# A nanobody against a DUF5611 family protein

The target is a DUF5611 family protein from Methanomicrobiales, and the sequence used may be one domain of it. The site lies mainly on helices, bordered by strands and loops.

Target sequence: MEEFEVKRGSTKDLASRIPIELSRHFGCEPEPAGGGFAIAYGAIRRLIATPGPEGKTLRVEIETDPSVDDDAVILDTIRKRNAFLEGATGFSSKERVKRSKKKAGA

Starting nanobody (VHH): QVQLVESGGGLVQAGGSLRLSCAASGITFFFNPNGWYRQAPGKERELVAGIGPGRGSTYYADSVKGRFTISRDNAKNTVYLQMNSLKPEDTAVYYCAAREVDVPEYHYWGQGTQVTVSS

All structures and outcomes here are computed, and no affinity has been measured. Numbering runs sequentially along each chain and follows no antibody scheme. Replacements are always in the binder.

## Round 1: F30->L and G56->R

F30 in CDR1 rests against target A43, T64 and I74, while G56 in CDR2 has no lasting contact. The variant's affinity probably stays about level with the running best, so the starting design remains.

L30 keeps target T64 and I74 but loses A43, which binder F31 picks up. R56 reaches target D71. The gains and losses may cancel.

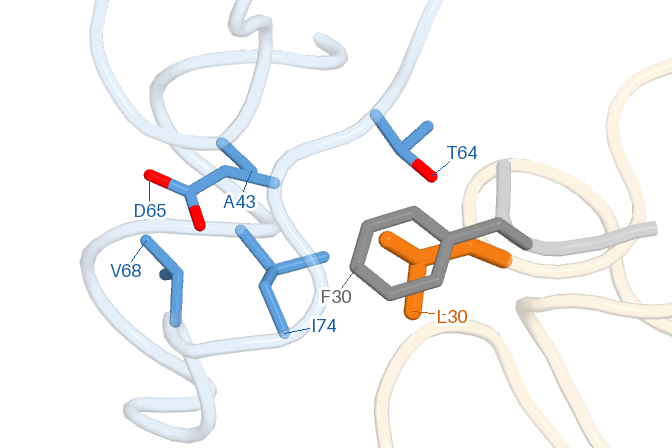
F30->L near target A43, T64 and I74, with the old side chain gray, the new one orange and target residues blue. Only one of the repeated predictions is pictured each time, with dashes for its possible hydrogen bonds; the text goes by what most predictions agree on, which may be fewer bonds.

## Round 2: G54->E and E100->N

G54 in CDR2 grazes target I74, and E100 in CDR3 forms a salt bridge with target R81. The prediction is a regression from the running best.

E54 meets target L75 but puts a negative charge beside target D71. N100 loses the salt bridge. Either electrostatic change could be responsible.

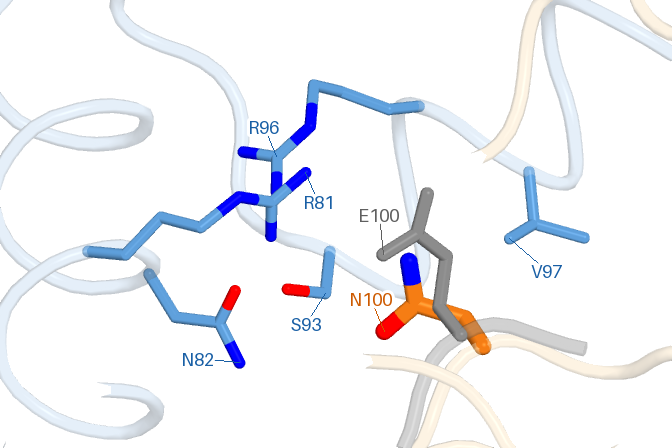
E100->N near target R81, S93 and V97.

## Round 3: F31->M and E100->W

F31 in CDR1 nestles among target I44, I62, T64, T77, I78 and R81, and binder E100 pairs with that same arginine. This variant is predicted to be a weaker binder than the running best.

M31 keeps the pocket except for T64, and W100 trades the salt bridge for contact with target F4 and S93. Flexible methionine may fill the pocket less well than a ring, though the lost charge pair could also matter.

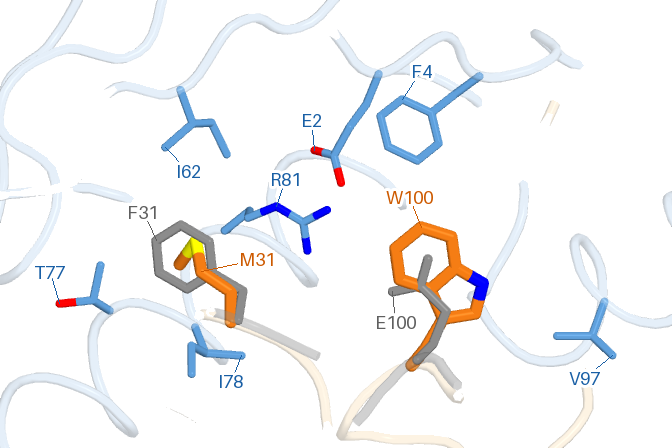
F31->M and E100->W with target F4, I62, I78 and R81.

## Round 4: E100->S and D102->T

Alongside the E100 salt bridge, D102 in CDR3 hydrogen-bonds to target N82 and S93. The variant's affinity probably sinks far below the running best.

No reliable pose emerges. Removing both carboxylates plausibly strips this loop of its polar anchoring.

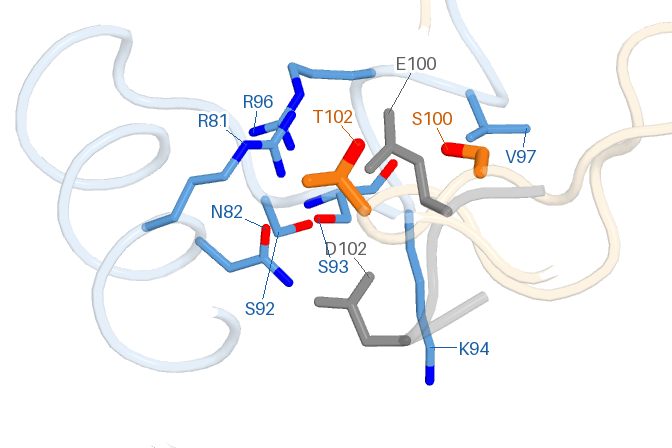
E100->S and D102->T laid onto the earlier design's pose, near target R81, N82 and S93.

## Round 5: G26->F and G54->S

G26 in CDR1 brushes target M1 and E2, and G54 brushes target I74. Modelled binding is a step down from the running best.

F26 finds no firmer contact. S54 settles against target I74, while binder F31 loses target T77. Both loops may depend on glycine's backbone freedom, although the contacts do not show this.

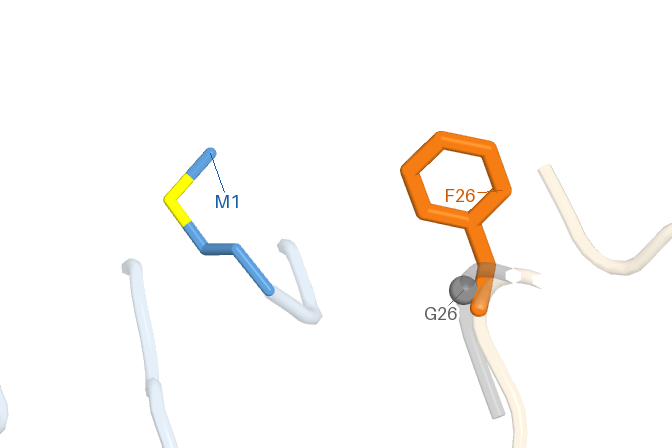
G26->F beside target M1.

## Round 6: V101->F and H107->A

In CDR3, V101 lies against target I78 and H107 against target V97. This variant is predicted to be a stronger binder, and both replacements enter the running best.

F101 spans target L75 and I78, while A107 only skims target V97 and binder F30 loses target I74. Wider coverage of the hydrophobic helix face is a likely reason, but the two replacements are not tested separately.

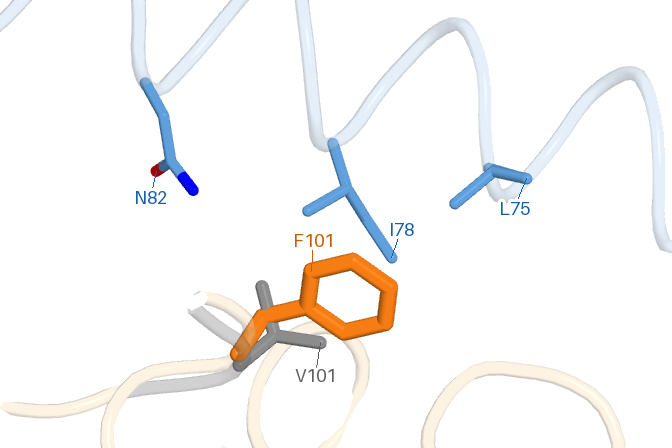
V101->F with target L75, I78 and N82.

## Round 7: D102->I and P104->G

D102 now hydrogen-bonds to target S93, and P104, also in CDR3, has no persistent contact. The variant's affinity probably falls far below the running best.

The complex cannot be placed with confidence. Isoleucine's side chain cannot hydrogen-bond, and glycine in place of proline may loosen the loop.

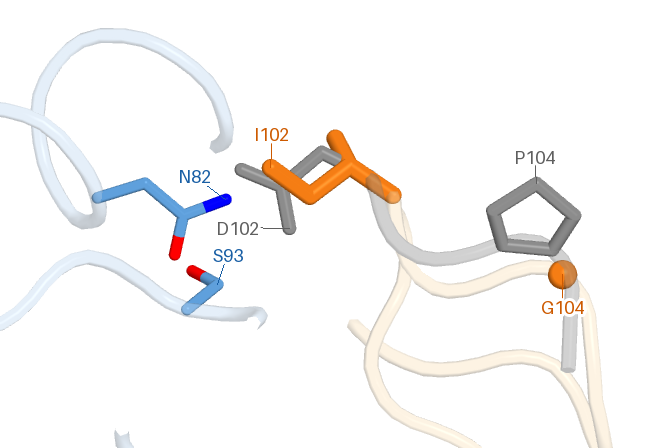
D102->I and P104->G near target N82 and S93.

## Round 8: F31->Y and Y108->I

F31 fills the pocket around target I44, I62 and I78, while Y108 in CDR3 lightly touches target V97 and S100. The computed result is a large regression from the running best.

The binding geometry is too uncertain to read. The added hydroxyl may fit the pocket poorly, or Y108 may help support CDR3.

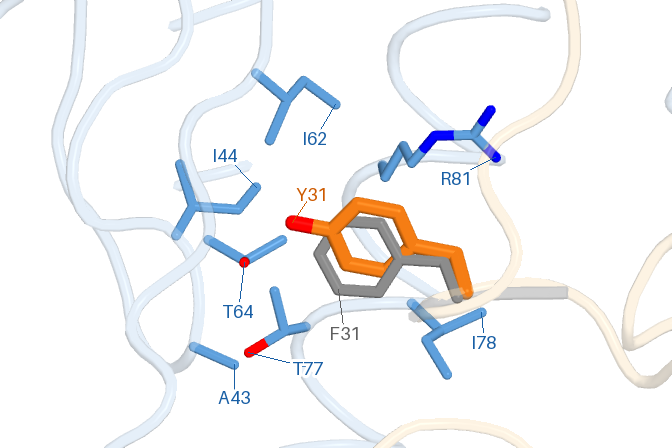
F31->Y among target I44, I62, T64 and I78.

## Round 9: F101->W and Y108->A

F101 covers target L75 and I78, and Y108 sits at the interface edge near target V97. The variant is expected to bind more weakly than the running best.

W101 reaches the same residues as phenylalanine, and A108 has no stable contact. Binder E100 regains its salt bridge with target R81, so the contacts do not readily explain the decline.

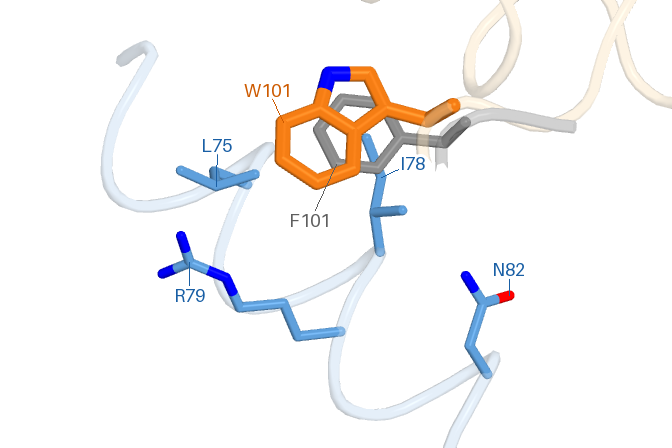
F101->W with target L75, I78 and R79.

## Round 10: I27->K and T28->H

In CDR1, I27 grazes target E2 and T28 hydrogen-bonds to it. The variant's affinity probably drops below the running best.

K27 forms a salt bridge with target E2, but H28 loses the hydrogen bond. Binder F31 and V103 also let go of target T77 and V97, respectively. An exposed charge pair may be too little compensation.

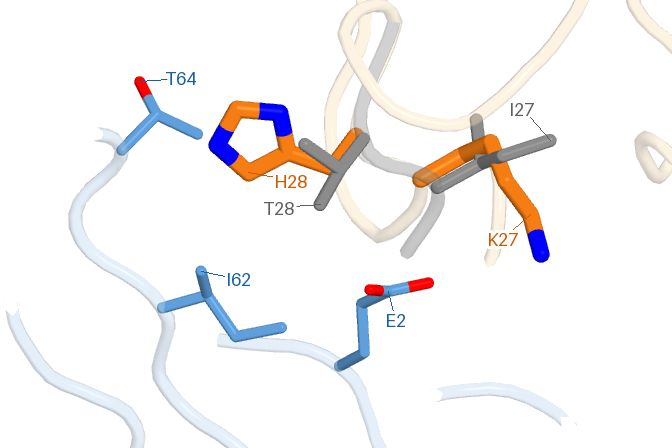
I27->K and T28->H near target E2, I62 and T64.

## Round 11: E100->T and F101->M

In the running best, E100 leans on target V97 and F101 on target L75 and I78. The prediction is a step backward.

T100 scarcely reaches target V97, M101 keeps only target I78, and binder E105 loses a salt bridge with target K101. Reduced helix coverage probably contributes.

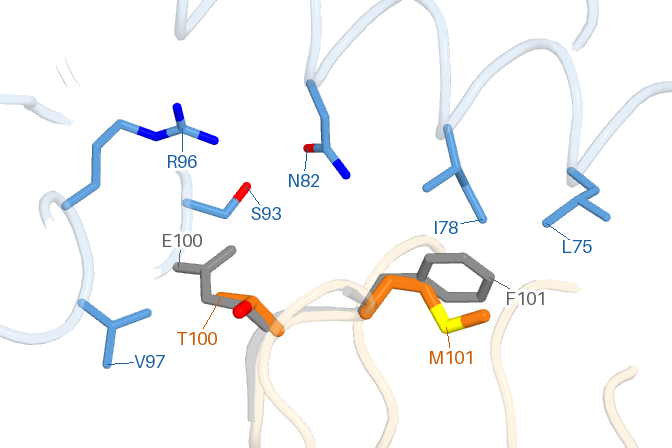
E100->T and F101->M with target L75, I78 and V97.

## Round 12: F31->Y and Y108->H

F31 occupies its largely hydrophobic pocket, and Y108 skims target V97 and S100. This variant is predicted to be a much weaker binder than the running best.

Y31 hydrogen-bonds to target T64 but loses I44 and T77, and H108 has no lasting contact. Both Y31 variants fare far worse, which suggests that the hydroxyl disrupts the pocket, although both also replace Y108.

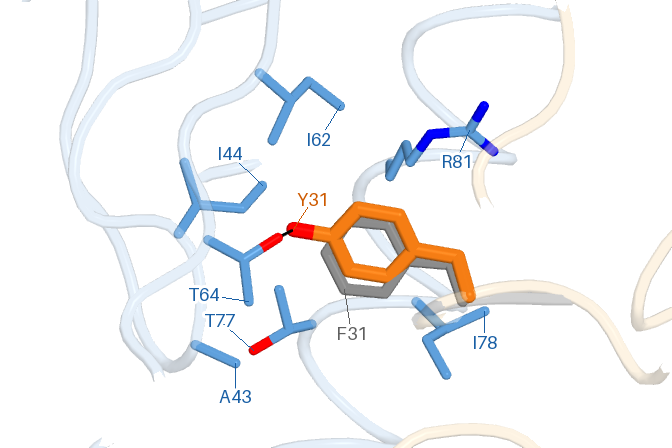
F31->Y with target I44, T64, T77 and R81.

## Round 13: I27->T and E105->V

I27 lightly touches target E2, and E105 in CDR3 forms a salt bridge with target K101. The variant's affinity probably slips below the running best.

T27 remains marginal, while V105 loses touch with the target. The missing charge pair is the simplest explanation.

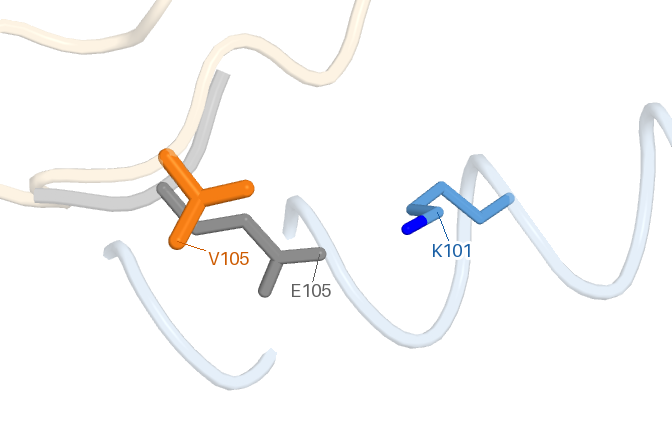
E105->V near target K101.

## Round 14: T28->I and S57->T

T28 hydrogen-bonds to target E2, while S57 in CDR2 has no regular partner. The modelled result is an improvement on the running best, and both replacements are carried forward.

I28 lies against target E2 and I62, and T57 stays out of contact. Nonpolar packing beside the F31 pocket may be worth more than the hydrogen bond, though an indirect effect of T57 is possible.

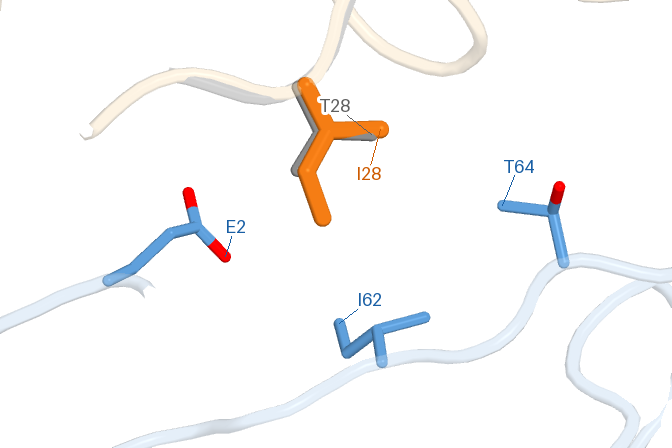
T28->I with target E2, I62 and T64.

## Round 15: F30->L and N34->M

F30 now rests on target T64 and P66, and N34 in CDR1 has no sustained contact. The variant is predicted to be a stronger binder and becomes the running best.

L30 touches target T64 and I74, while M34 stays off the target. Binder I28 shifts from target E2 to R81, and binder R55 gains hydrogen bonds with target D69 and D71, although binder F31 loses target I62. The loops may seat better. Since F30->L brings no net gain in round 1, the benefit may depend on M34 or the other changes around it.

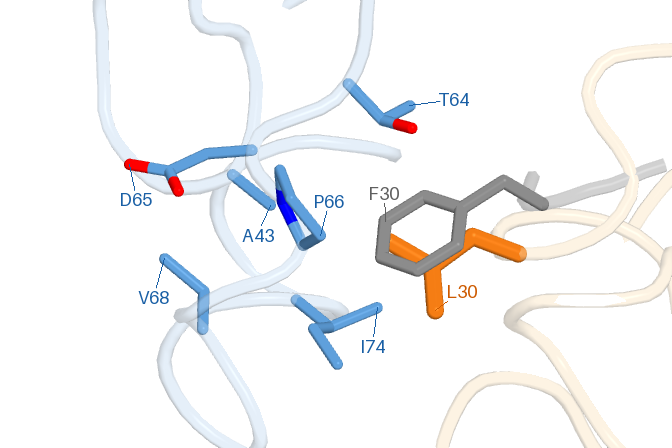
F30->L with target T64, P66 and I74.

## Round 16: G52->S and V103->E

G52 in CDR2 has no steady partner, and V103 in CDR3 sits against target S93 and K94. The variant's affinity probably sinks far below the running best.

E103 hydrogen-bonds to the backbone of target K94 but forms no salt bridge, and S52 remains out of contact. Binder I28, L30 and G56 all lose contacts. Partly burying a charge, or crowding CDR2, may shift the pose.

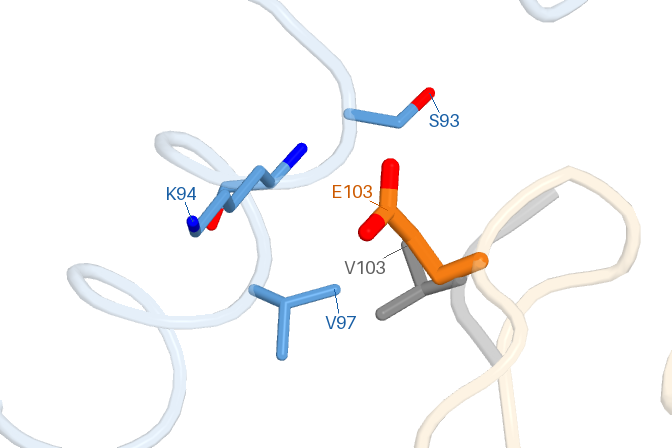
V103->E near target S93, K94 and V97.

## Round 17: F101->W and D102->T

F101 covers target L75 and I78, and D102 hydrogen-bonds to target N82 and S93. The prediction is a steep regression from the running best.

W101 keeps the same partners, but T102 bonds only to target S93. The decline is larger than with W101 in round 9, which points toward the loss of aspartate without isolating it.

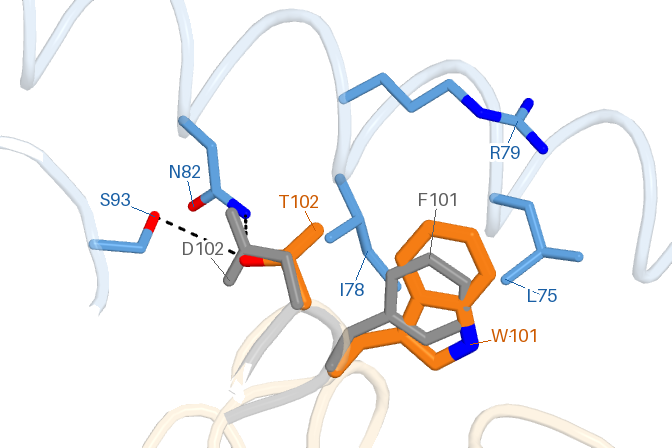
F101->W and D102->T with target L75, I78, N82 and S93.

## Round 18: G56->R and D102->N

The G56 backbone hydrogen-bonds to target D71, and D102 bridges target N82 and S93. This variant is expected to be a far weaker binder than the running best.

R56 forms salt bridges with target D69 and D71, but N102 loses its hold on the target. R56 appears tolerated in round 1 and asparagine resembles aspartate in shape, so the missing charge at binder position 102 is the likelier cause.

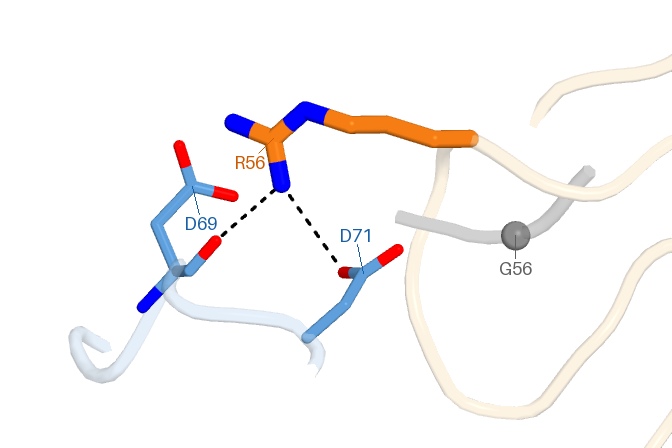
G56->R near target D69 and D71.

## The final design

The overall best comes from round 15 and carries T28->I, F30->L, N34->M, S57->T, V101->F and H107->A. It is predicted to bind far better than the start, with a confidently modelled interface.

Final sequence: QVQLVESGGGLVQAGGSLRLSCAASGIIFLFNPMGWYRQAPGKERELVAGIGPGRGTTYYADSVKGRFTISRDNAKNTVYLQMNSLKPEDTAVYYCAAREFDVPEYAYWGQGTQVTVSS

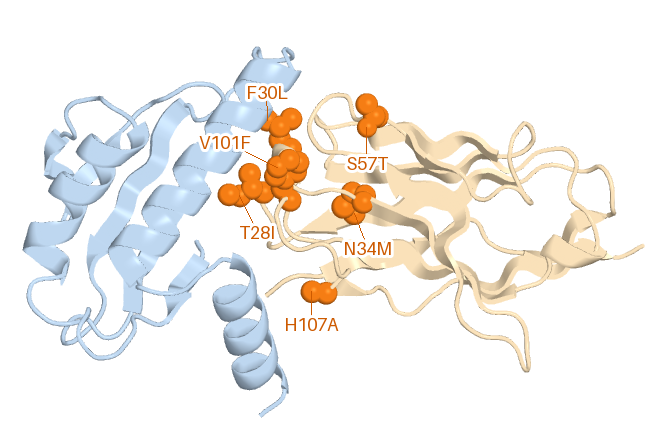
The whole final complex, with the target pale blue, the binder pale orange and side chains that differ from the start as orange spheres.

## What this target wants

The predictions favor hydrophobic packing around the target helix bearing I74, L75 and I78. Binder F31 fills the central pocket, flanked by aliphatic I28 and L30, while F101 covers target L75 and I78. Variants with methionine or tyrosine at binder position 31, or methionine or tryptophan at 101, all fare worse.

The clearest polar preference is binder D102, facing target N82 and S93: every variant that replaces it is predicted to bind far more weakly. The predictions also favor keeping binder E100 and E105 acidic and V103 small and nonpolar. In CDR2, P53 rests on target I78, and R55 and the G56 backbone engage target D69 and D71.

Changes to avoid include an acid beside target D71, replacement of binder G26, G52, G54 or Y108, and new salt bridges gained at the expense of existing anchors. Because every round pairs replacements, these preferences for individual positions remain inferences.